The starting design is an 85-residue minibinder set against large ribosomal subunit protein uL23m from Pentapetalae, possibly just one domain of that protein.

Target sequence: MGISSLLDLPIQLLMPSSLSPIREISLKTIPHASKIDIKNVLEARYGFEVEKVNTLNMKGKKKNRGGWVIAKPNYKKAYVTLKRPLSTSQDLLPQSSMIKD

Starting design: DERLLRAHERWWRAGRRLIRRYPAIEVWPGITPHRISMEVEPKEGEEMPPDTRELRRLLREVRRAFRELERVAEEVAEEAAEEAQ

Co-folded model of the target and the binder:
């Protein structure tokens, strides 16, 4: 069992539609992640300089497939303000693409 | 590694093409400890656009580019693991 909560935190970043400098990013993660957890992971995995983090807990969407209604898991959405804007899509490539142990 | 960067750029380009054509759609790339992932879903409070041939084509392009990115990332990780032994 490795270090599980911070280093294992699943994060999905919103793909921005704009090519202009990006100062705010949106992400999804698990509901019990704290603002500090999110900041630390973004700094460790992506090297972002995080100014502030705002979070909102969200209900998972329901699917209708062949008459079945299935709810997706709940999640936390976070809006992260960066001290330094990102300028290219390469800035969104994780610095570590694999588990670091 | 240039293979990974090129595959990543192709995937981002395909994803941006999708979301520029259909602004109600969001693409959520992610990394877990074991793999990369991608989710495609409508913005909060919106529904998916009508299922047209054009939407299906753009979705296929994004998914195909993502599968290529997965293969390249796996190859790069395997090569790095062999060197680290």
């Amino acid at each position: 069992m490795g270090i599980s909560s911070l280093l294992d935190l699943p994060i999905q970043l919103l793909m921005p539609s704009s090519l202009s400098p990006i100062r705010e990013i949106s992400l999804k993660t698990i509901p019990h992640a704290s603002k500090i957890d999110i900041k630390n992971v973004l700094e460790a995995r992506y090297g972002f300089e995080v100014e502030k983090v705002n979070t909102l807990n969200m209900k998972g969407k329901k699917k209708n497939r062949g008459g079945w209604v299935i709810a997706k898991p709940n999640y936390k959405k976070a809006y992260v303000t960066l001290k330094r804007p990102l300028s290219t899509s390469q800035d969104l490539l994780p610095q570590s693409s694999m588990i670091k142990d | 590694d240039e293979r990974l960067l090129r595959a990543h750029e192709r995937w981002w380009r395909a994803g941006r093409r999708l979301i520029r054509r259909y602004p109600a759609i969001e693409v959520w790339p992610g990394i877990t400890p074991h793999r990369i992932s991608m989710e495609v879903e409508p913005k909060e409070g919106e529904e998916m656009p009508p299922d047209t041939r054009e939407l299906r084509r753009l979705l296929r392009e994004v998914r195909r580019a993502f599968r290529e990115l997965e293969r390249v990332a796996e190859e790069v990780a395997e090569e790095a693991a062999e060197e680290a032994q």

The binder's first strand runs alongside a target strand, with backbone hydrogen bonds from V27, P29 and I31 to the target's M15, L13 and I11. Binder W28 lies across target residues 12 to 14 and 26 to 28. From the first helix, W11, W12 and I19 gather around target M15, while L5, H8 and E9 reach the target's Q90 and L93. On the second strand, E39 hydrogen-bonds to target Q12 and E41 forms a salt bridge with target K28.

No binder here has been made or tested, so every structure and binding effect is a prediction. Each design is built from the best one so far, called the parent, and compared with it.

## Positions 9 and 31

Is E9K with I31L an upgrade over the parent? No, it is predicted to be a sideways move. Reversing the charge at helix position 9 removes the hydrogen bond to target Q90. On the strand, L31 keeps the backbone bond to target I11 but loses isoleucine's contacts with target R45 and P94. These peripheral contacts appear dispensable, and the parent stays.

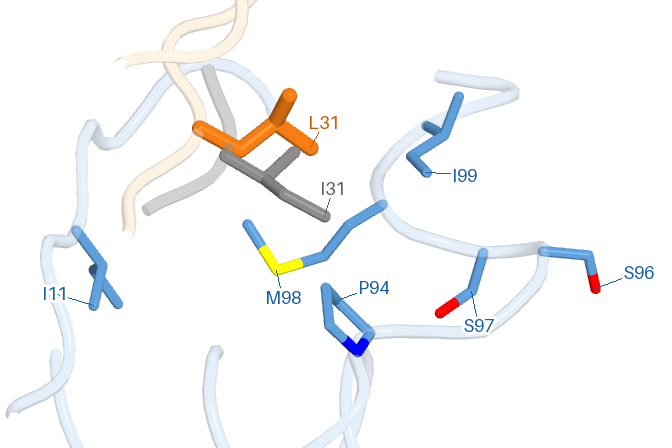
I31L beside target I11, P94 and M98, with the old side chain in gray, the new one in orange and target residues in blue. The close-ups each come from a single predicted structure, whose polar contacts are dashed; the text follows the consensus of the predictions, so the two can differ.

## Positions 5 and 37

What binding is expected from L5I with S37E? Probably much the same as the parent's. Isoleucine rests against target Q90 as leucine does, and the longer, charged E37 only grazes target Q12, like the serine it replaces. Binder E39 loses its hydrogen bond to that glutamine without evident cost. Neither substitution is kept.

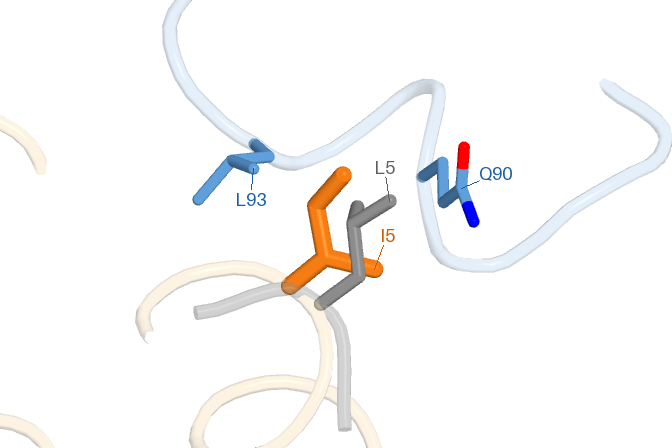
L5I near target Q90 and L93.

## Position 29

Does P29T compromise recognition of the target? No, predicted recognition improves. T29 keeps the backbone bond to target L13, though proline's packing against target L13 and M15 is gone, so the contacts alone do not explain the gain. Proline has no backbone NH and fits poorly in most strands, and replacing it may let this strand pair more comfortably. P29T joins the parent.

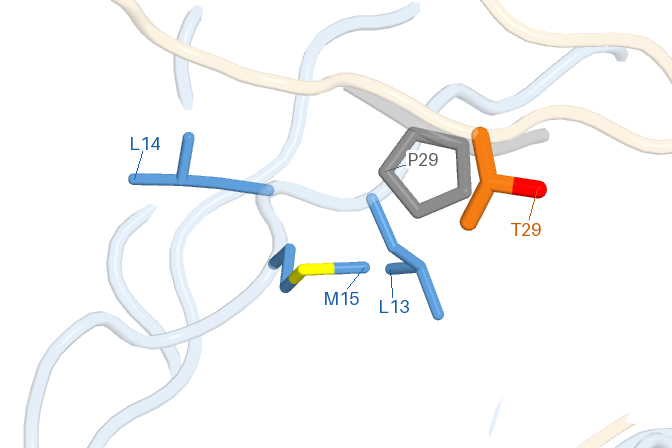
P29T next to target L13, L14 and M15.

## Positions 9 and 33

What does E9D with P33Y do to affinity? The prediction leaves it about unchanged. In this parent, E9 hydrogen-bonds to target S89, which the shorter aspartate hardly reaches. Loop residue P33 only brushes target D8, and the tyrosine finds no lasting partner, so its ring adds nothing evident. The parent is retained.

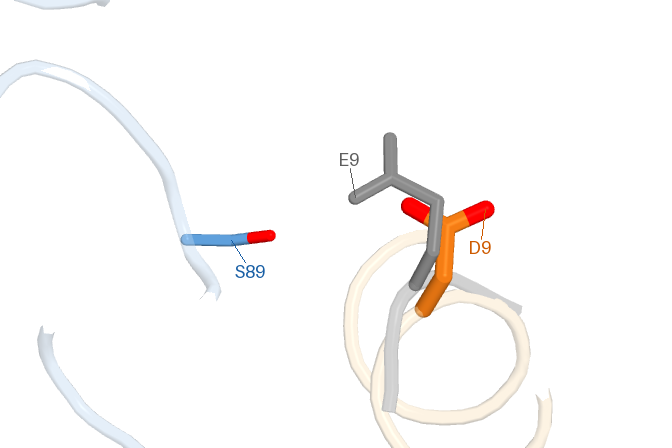
E9D near target S89.

## Positions 8 and 27

Is H8Y with V27I a step up for binding? Yes, a predicted upgrade, and both substitutions carry forward. Y8 lies against target S89 and L93 as histidine does, and I27 keeps valine's backbone bond and packing with target M15. The pose shifts, however. Binder W12 leaves target S89 and L92 and hydrogen-bonds to the backbone of target P16, while binder E9 reaches target L19. The slightly larger side chains may seat the binder better, but neither can be credited alone.

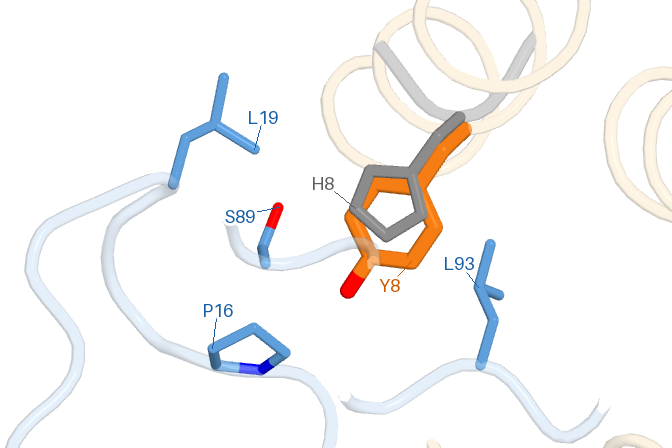
H8Y with target P16, L19, S89 and L93, the old binder laid onto the new pose.

## Positions 1 and 27

How is D1E with I27W expected to bind? Far worse than the parent, which stays. No reliable bound arrangement emerges, so there are no new contacts to read. In the parent, D1 only skims target Q90, whereas I27 both bonds to and packs against target M15. The likelier problem is therefore the bulky tryptophan crowding the strand pairing, though the two substitutions are not separated.

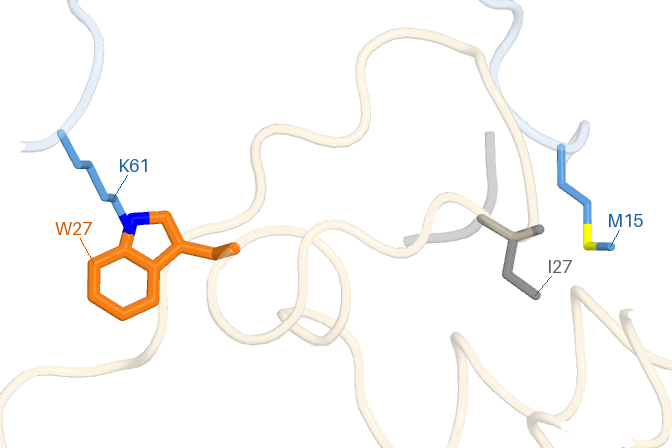
I27W near target M15 and K61, the variant laid onto the earlier design's pose.

## Positions 35 and 39

Does R35K with E39K weaken recognition? No, it looks unaffected in the prediction. Position 35 on the second strand has no settled target contact with either basic residue. K39 gives up glutamate's hydrogen bond to target Q12, again suggesting that this bond contributes little. The pair is not carried forward.

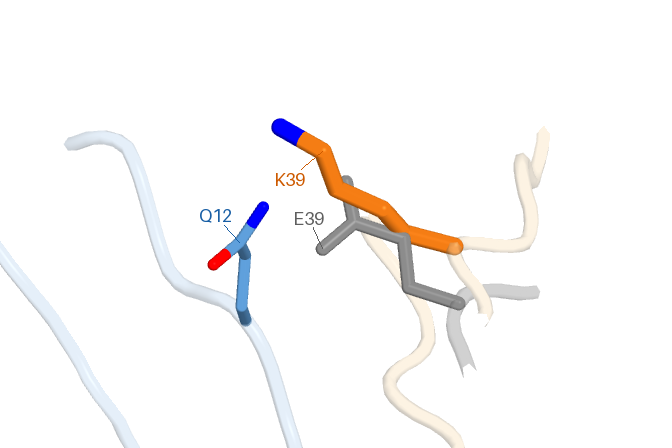
E39K beside target Q12.

## Position 26

What happens to affinity with E26D? Its computed affinity stays about level. Aspartate keeps the negative charge and, although shorter, still packs against target L14 near the start of the paired strand. Some hydrogen bonds elsewhere come and go with no net effect. The parent keeps E26.

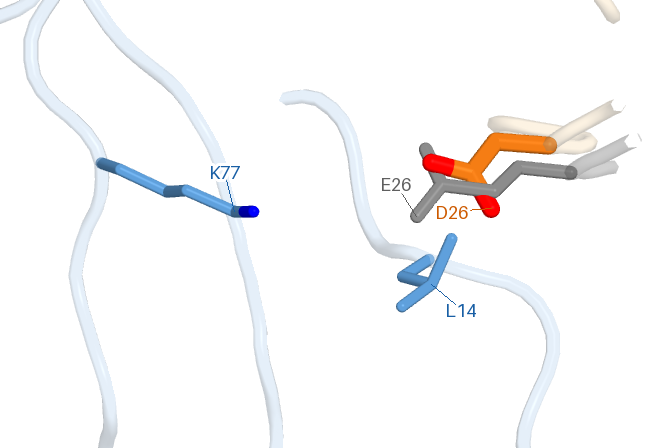
E26D near target L14 and K77.

## Positions 1 and 26

Is D1A with E26I an improvement on the parent? No, it is a predicted downgrade and is dropped. A1 is as marginal to target Q90 as the aspartate. Isoleucine might seem a natural partner for target L14, yet it makes less contact than glutamate, and binder I36 and L69 lose their packing on target P94 and L93. Since aspartate is tolerated at 26, the loss of charge or the added branching could matter, but D1A may share the blame.

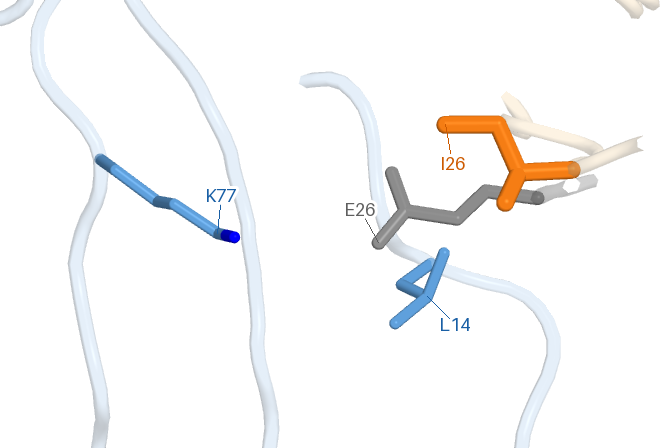
E26I with target L14 and K77.

## Positions 1 and 16

What is the binding outlook for D1R with R16Y? Likely impaired relative to the parent, which stands. R1 has no stable target contact. On the helix, Y16 packs against target S17 and S18, where arginine only skirts the loop. The pose shifts, and binder L4 and Y8 lose their packing on target L93 and S89. The rigid ring may gain its contacts by displacing the helix, although the charge reversal at position 1 could also contribute.

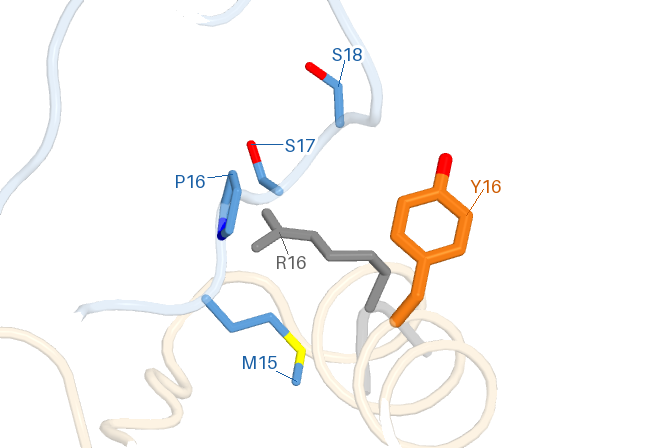
R16Y beside target M15, P16, S17 and S18.

## Positions 44 and 73

Does recognition suffer with E44Q and A73L? No, modelled recognition holds about steady. In the loop, Q44 stays against target M58 but loses glutamate's hydrogen bond to target Y75. On the second helix, L73 reaches target P94 and I99, which alanine does not. The loss and gain may cancel, or both may be minor. Neither substitution is adopted.

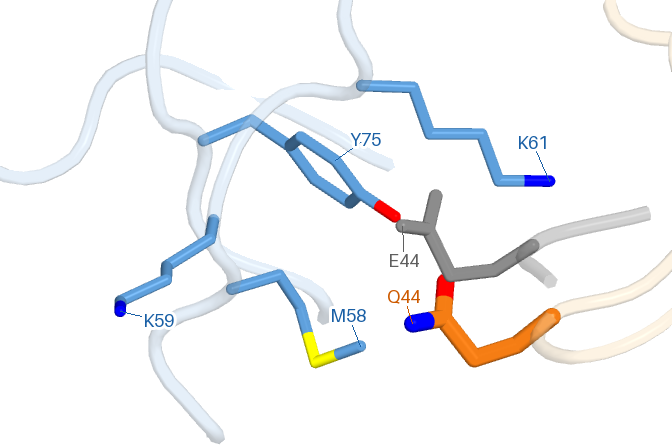
E44Q near target M58, K61 and Y75.

## Position 5

What does L5I alone do to affinity? It is predicted to leave it much as it is. I5 still packs against target Q90 but loses leucine's backbone hydrogen bond to it, while binder D1 and L4 pick up contacts with that same glutamine. This end of the helix seems able to meet the target in several equivalent ways. L5 stays.

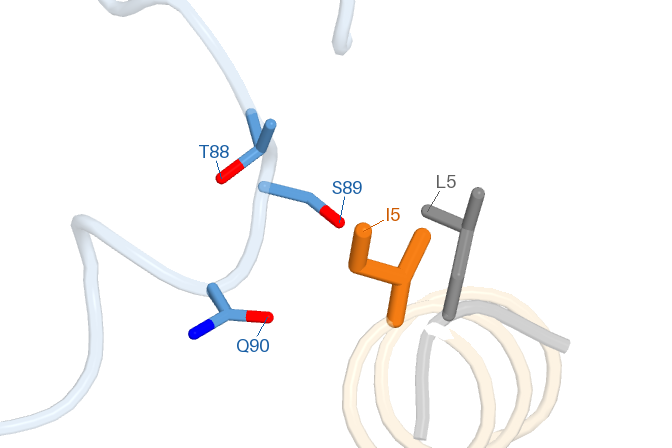
L5I beside target T88, S89 and Q90.

## Positions 8 and 11

Is Y8H with W11Y an upgrade? No, the prediction is a draw, and the parent is unchanged. H8 packs against target L92 and L93 instead of S89 and L93, and Y11 covers target M15 as tryptophan does. The pose shifts, returning binder W12 to target S89 and L92. Both positions seem to accept a smaller aromatic ring. This hints that V27I matters in the earlier gain, though W11Y clouds the comparison.

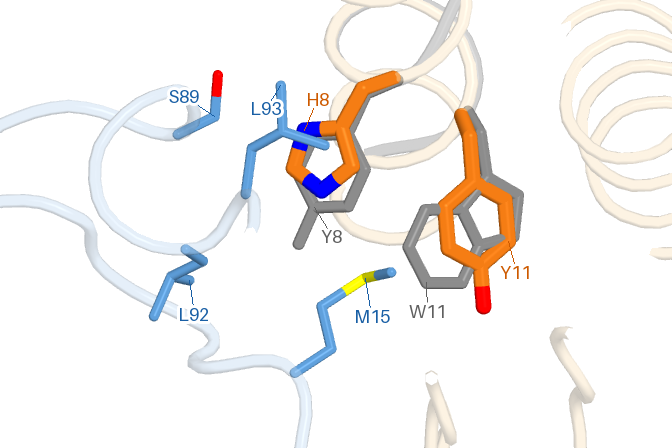
Y8H and W11Y with target M15, S89, L92 and L93, the old binder laid onto the new pose.

## Positions 29 and 30

What binding should be expected from T29A with G30A? Likely better than the parent's, and both are kept. A29 preserves the backbone pairing with target L13, though the additional hydrogen bond that threonine makes to it in this parent disappears. A30 packs against target Q12, which glycine hardly touches. Its methyl group may fill a small gap and make the strand less flexible, but the gain belongs to the pair. Threonine's hydroxyl is evidently not essential.

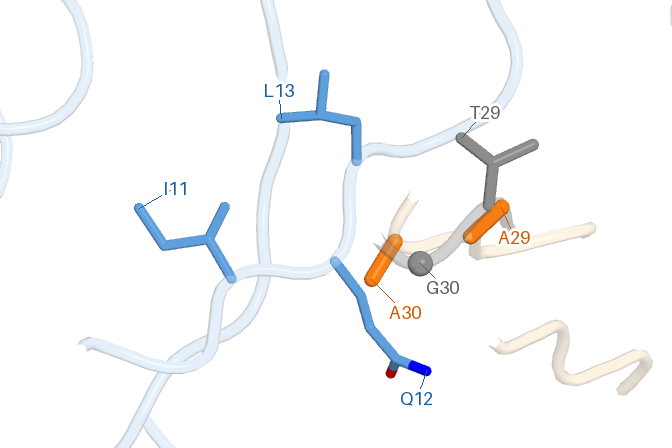
T29A and G30A alongside target I11, Q12 and L13.

## Positions 15 and 29

Does G15F with A29G compromise recognition? Yes, predicted recognition is severely compromised, and the parent stays. The design has no dependable bound pose. In the parent, helix residue G15 sits just within reach of target M15, where a phenylalanine ring may have no room. Glycine at 29 could also loosen the strand that pairs with target L13. Either or both could be responsible.

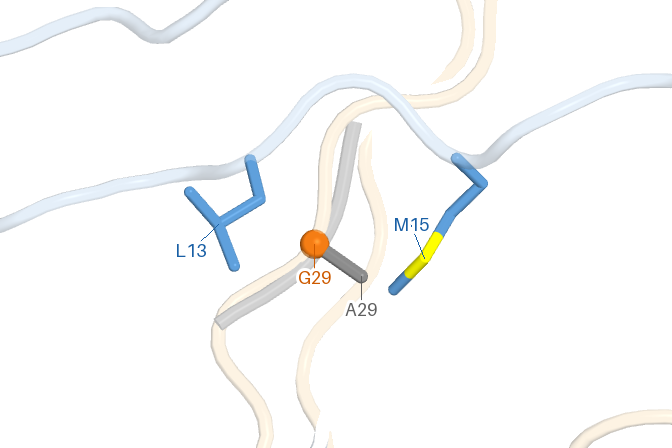
A29G near target L13 and M15.

## Positions 39 and 44

How does E39R with E44R affect affinity? It lowers the predicted affinity, so both glutamates remain. R39 largely withdraws from target Q12, and binder S37 loses its hydrogen bond to that residue. R44 stays against target M58 and even gains a bond to the backbone of target K59. Lysine at 39 and glutamine at 44 are tolerated in earlier designs, so the trouble may be the combined positive charge, or an arginine near target K59 and K61.

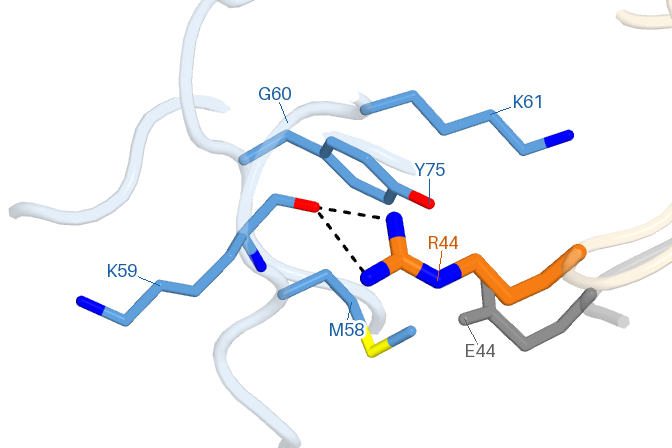
E44R with target M58, K59, K61 and Y75.

## Position 5 again

Is L5H a better binder than the parent? No, it is computed to be a sideways move. Leucine packs against target S89 and Q90, whereas the more polar histidine concentrates on Q90 and hydrogen-bonds to it. Binder L4 and Y8 meanwhile lose packing on target L93 and L92. Extra hydrogen bonds at this edge bring no net benefit, perhaps because water competes for them. The parent keeps L5.

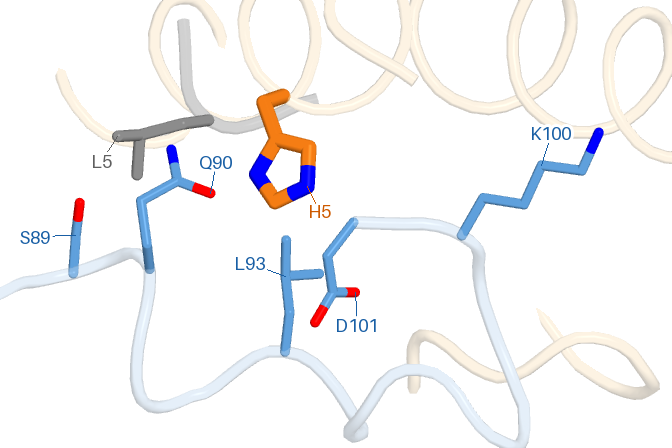
L5H near target S89, Q90 and L93.

## Positions 12 and 16

How should W12F with R16Q compare for binding? It is likely improved, and becomes the parent. F12 cannot make tryptophan's hydrogen bond to the backbone of target P16, but it keeps the packing on target M15, P16 and L19 and also reaches S89 and L92. Q16 now bonds to that P16 backbone, in place of arginine's packing on target M15 and S17, which binder I19 takes up. The substitutions plausibly cooperate, with a compact ring filling the mostly nonpolar patch and an amide supplying the hydrogen bond.

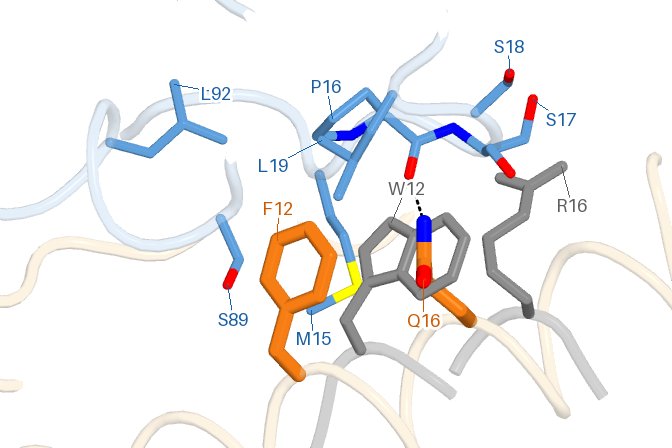
W12F and R16Q among target M15, P16, S17, L19, S89 and L92.

## Positions 8 and 28

Does Y8E with W28M harm recognition? Yes, the predicted loss is large, and neither is kept. Y8 packs against target S89 and L93 and bonds to the S89 backbone, while the charged E8 only glances off that region. W28 spans target Q12, L14, S26, L27, K28 and K77, of which the slimmer methionine retains just L14 and K28. Both sites lose a broad aromatic face, a likely cause, though their shares are unknown.

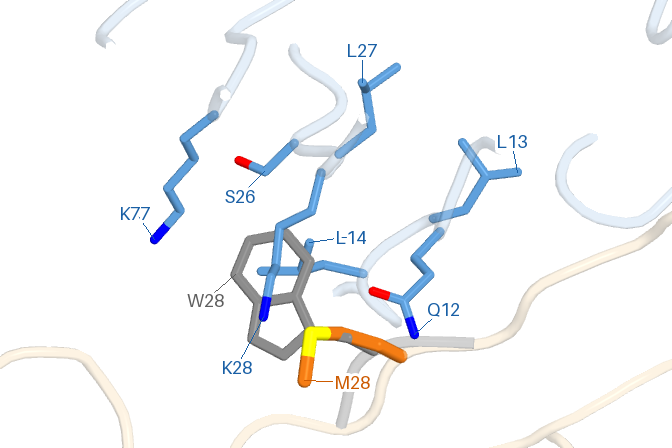
W28M with target Q12, L14, S26, L27, K28 and K77.

## The design and its target

The best design overall is the one that gains W12F and R16Q, and it also carries H8Y, V27I, P29A and G30A relative to the start. It is predicted to bind far better than the starting design, with a confidently modelled interface.

Final design: DERLLRAYERWFRAGQRLIRRYPAIEIWAAITPHRISMEVEPKEGEEMPPDTRELRRLLREVRRAFRELERVAEEVAEEAAEEAQ

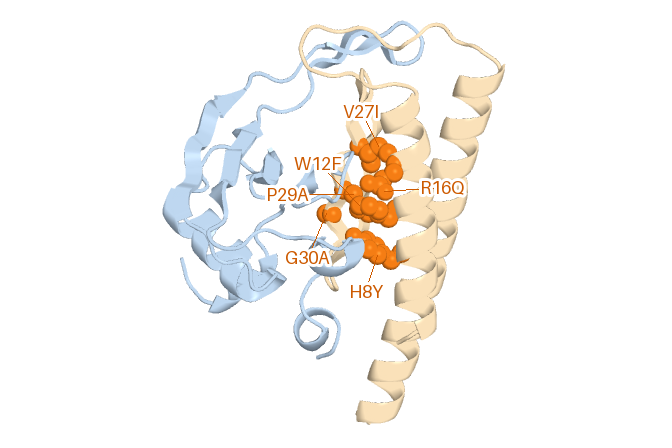
The whole final complex, with the target in pale blue, the binder in pale orange and side chains that differ from the start as orange spheres.

What does this target want from a binder? The predictions favor a strand that pairs its backbone with target L13 and M15. Along that strand they favor a medium branched side chain at binder position 27, a broad tryptophan at 28 across target L14 and its neighbors, and small alanines at 29 and 30. Either acidic residue serves at 26.

On the helix, they favor aromatic rings at 8, against target S89 and L93, and at 11, against target M15. Phenylalanine at 12, between target M15, L19 and L92, does well together with glutamine at 16 bonding to the target P16 backbone. Binder positions 5 and 9 are more forgiving, and added contacts from 5 or 73 bring no net gain.

The predictions argue against proline at 29. Other warnings come from paired substitutions and are less certain: large rings at 15, 16 or 27, glycine at 29, isoleucine at 26, loss of the aromatic faces at 8 and 28, and arginines at both 39 and 44. Every change at position 1 also falls in a poorer design, so retaining D1 is the cautious choice.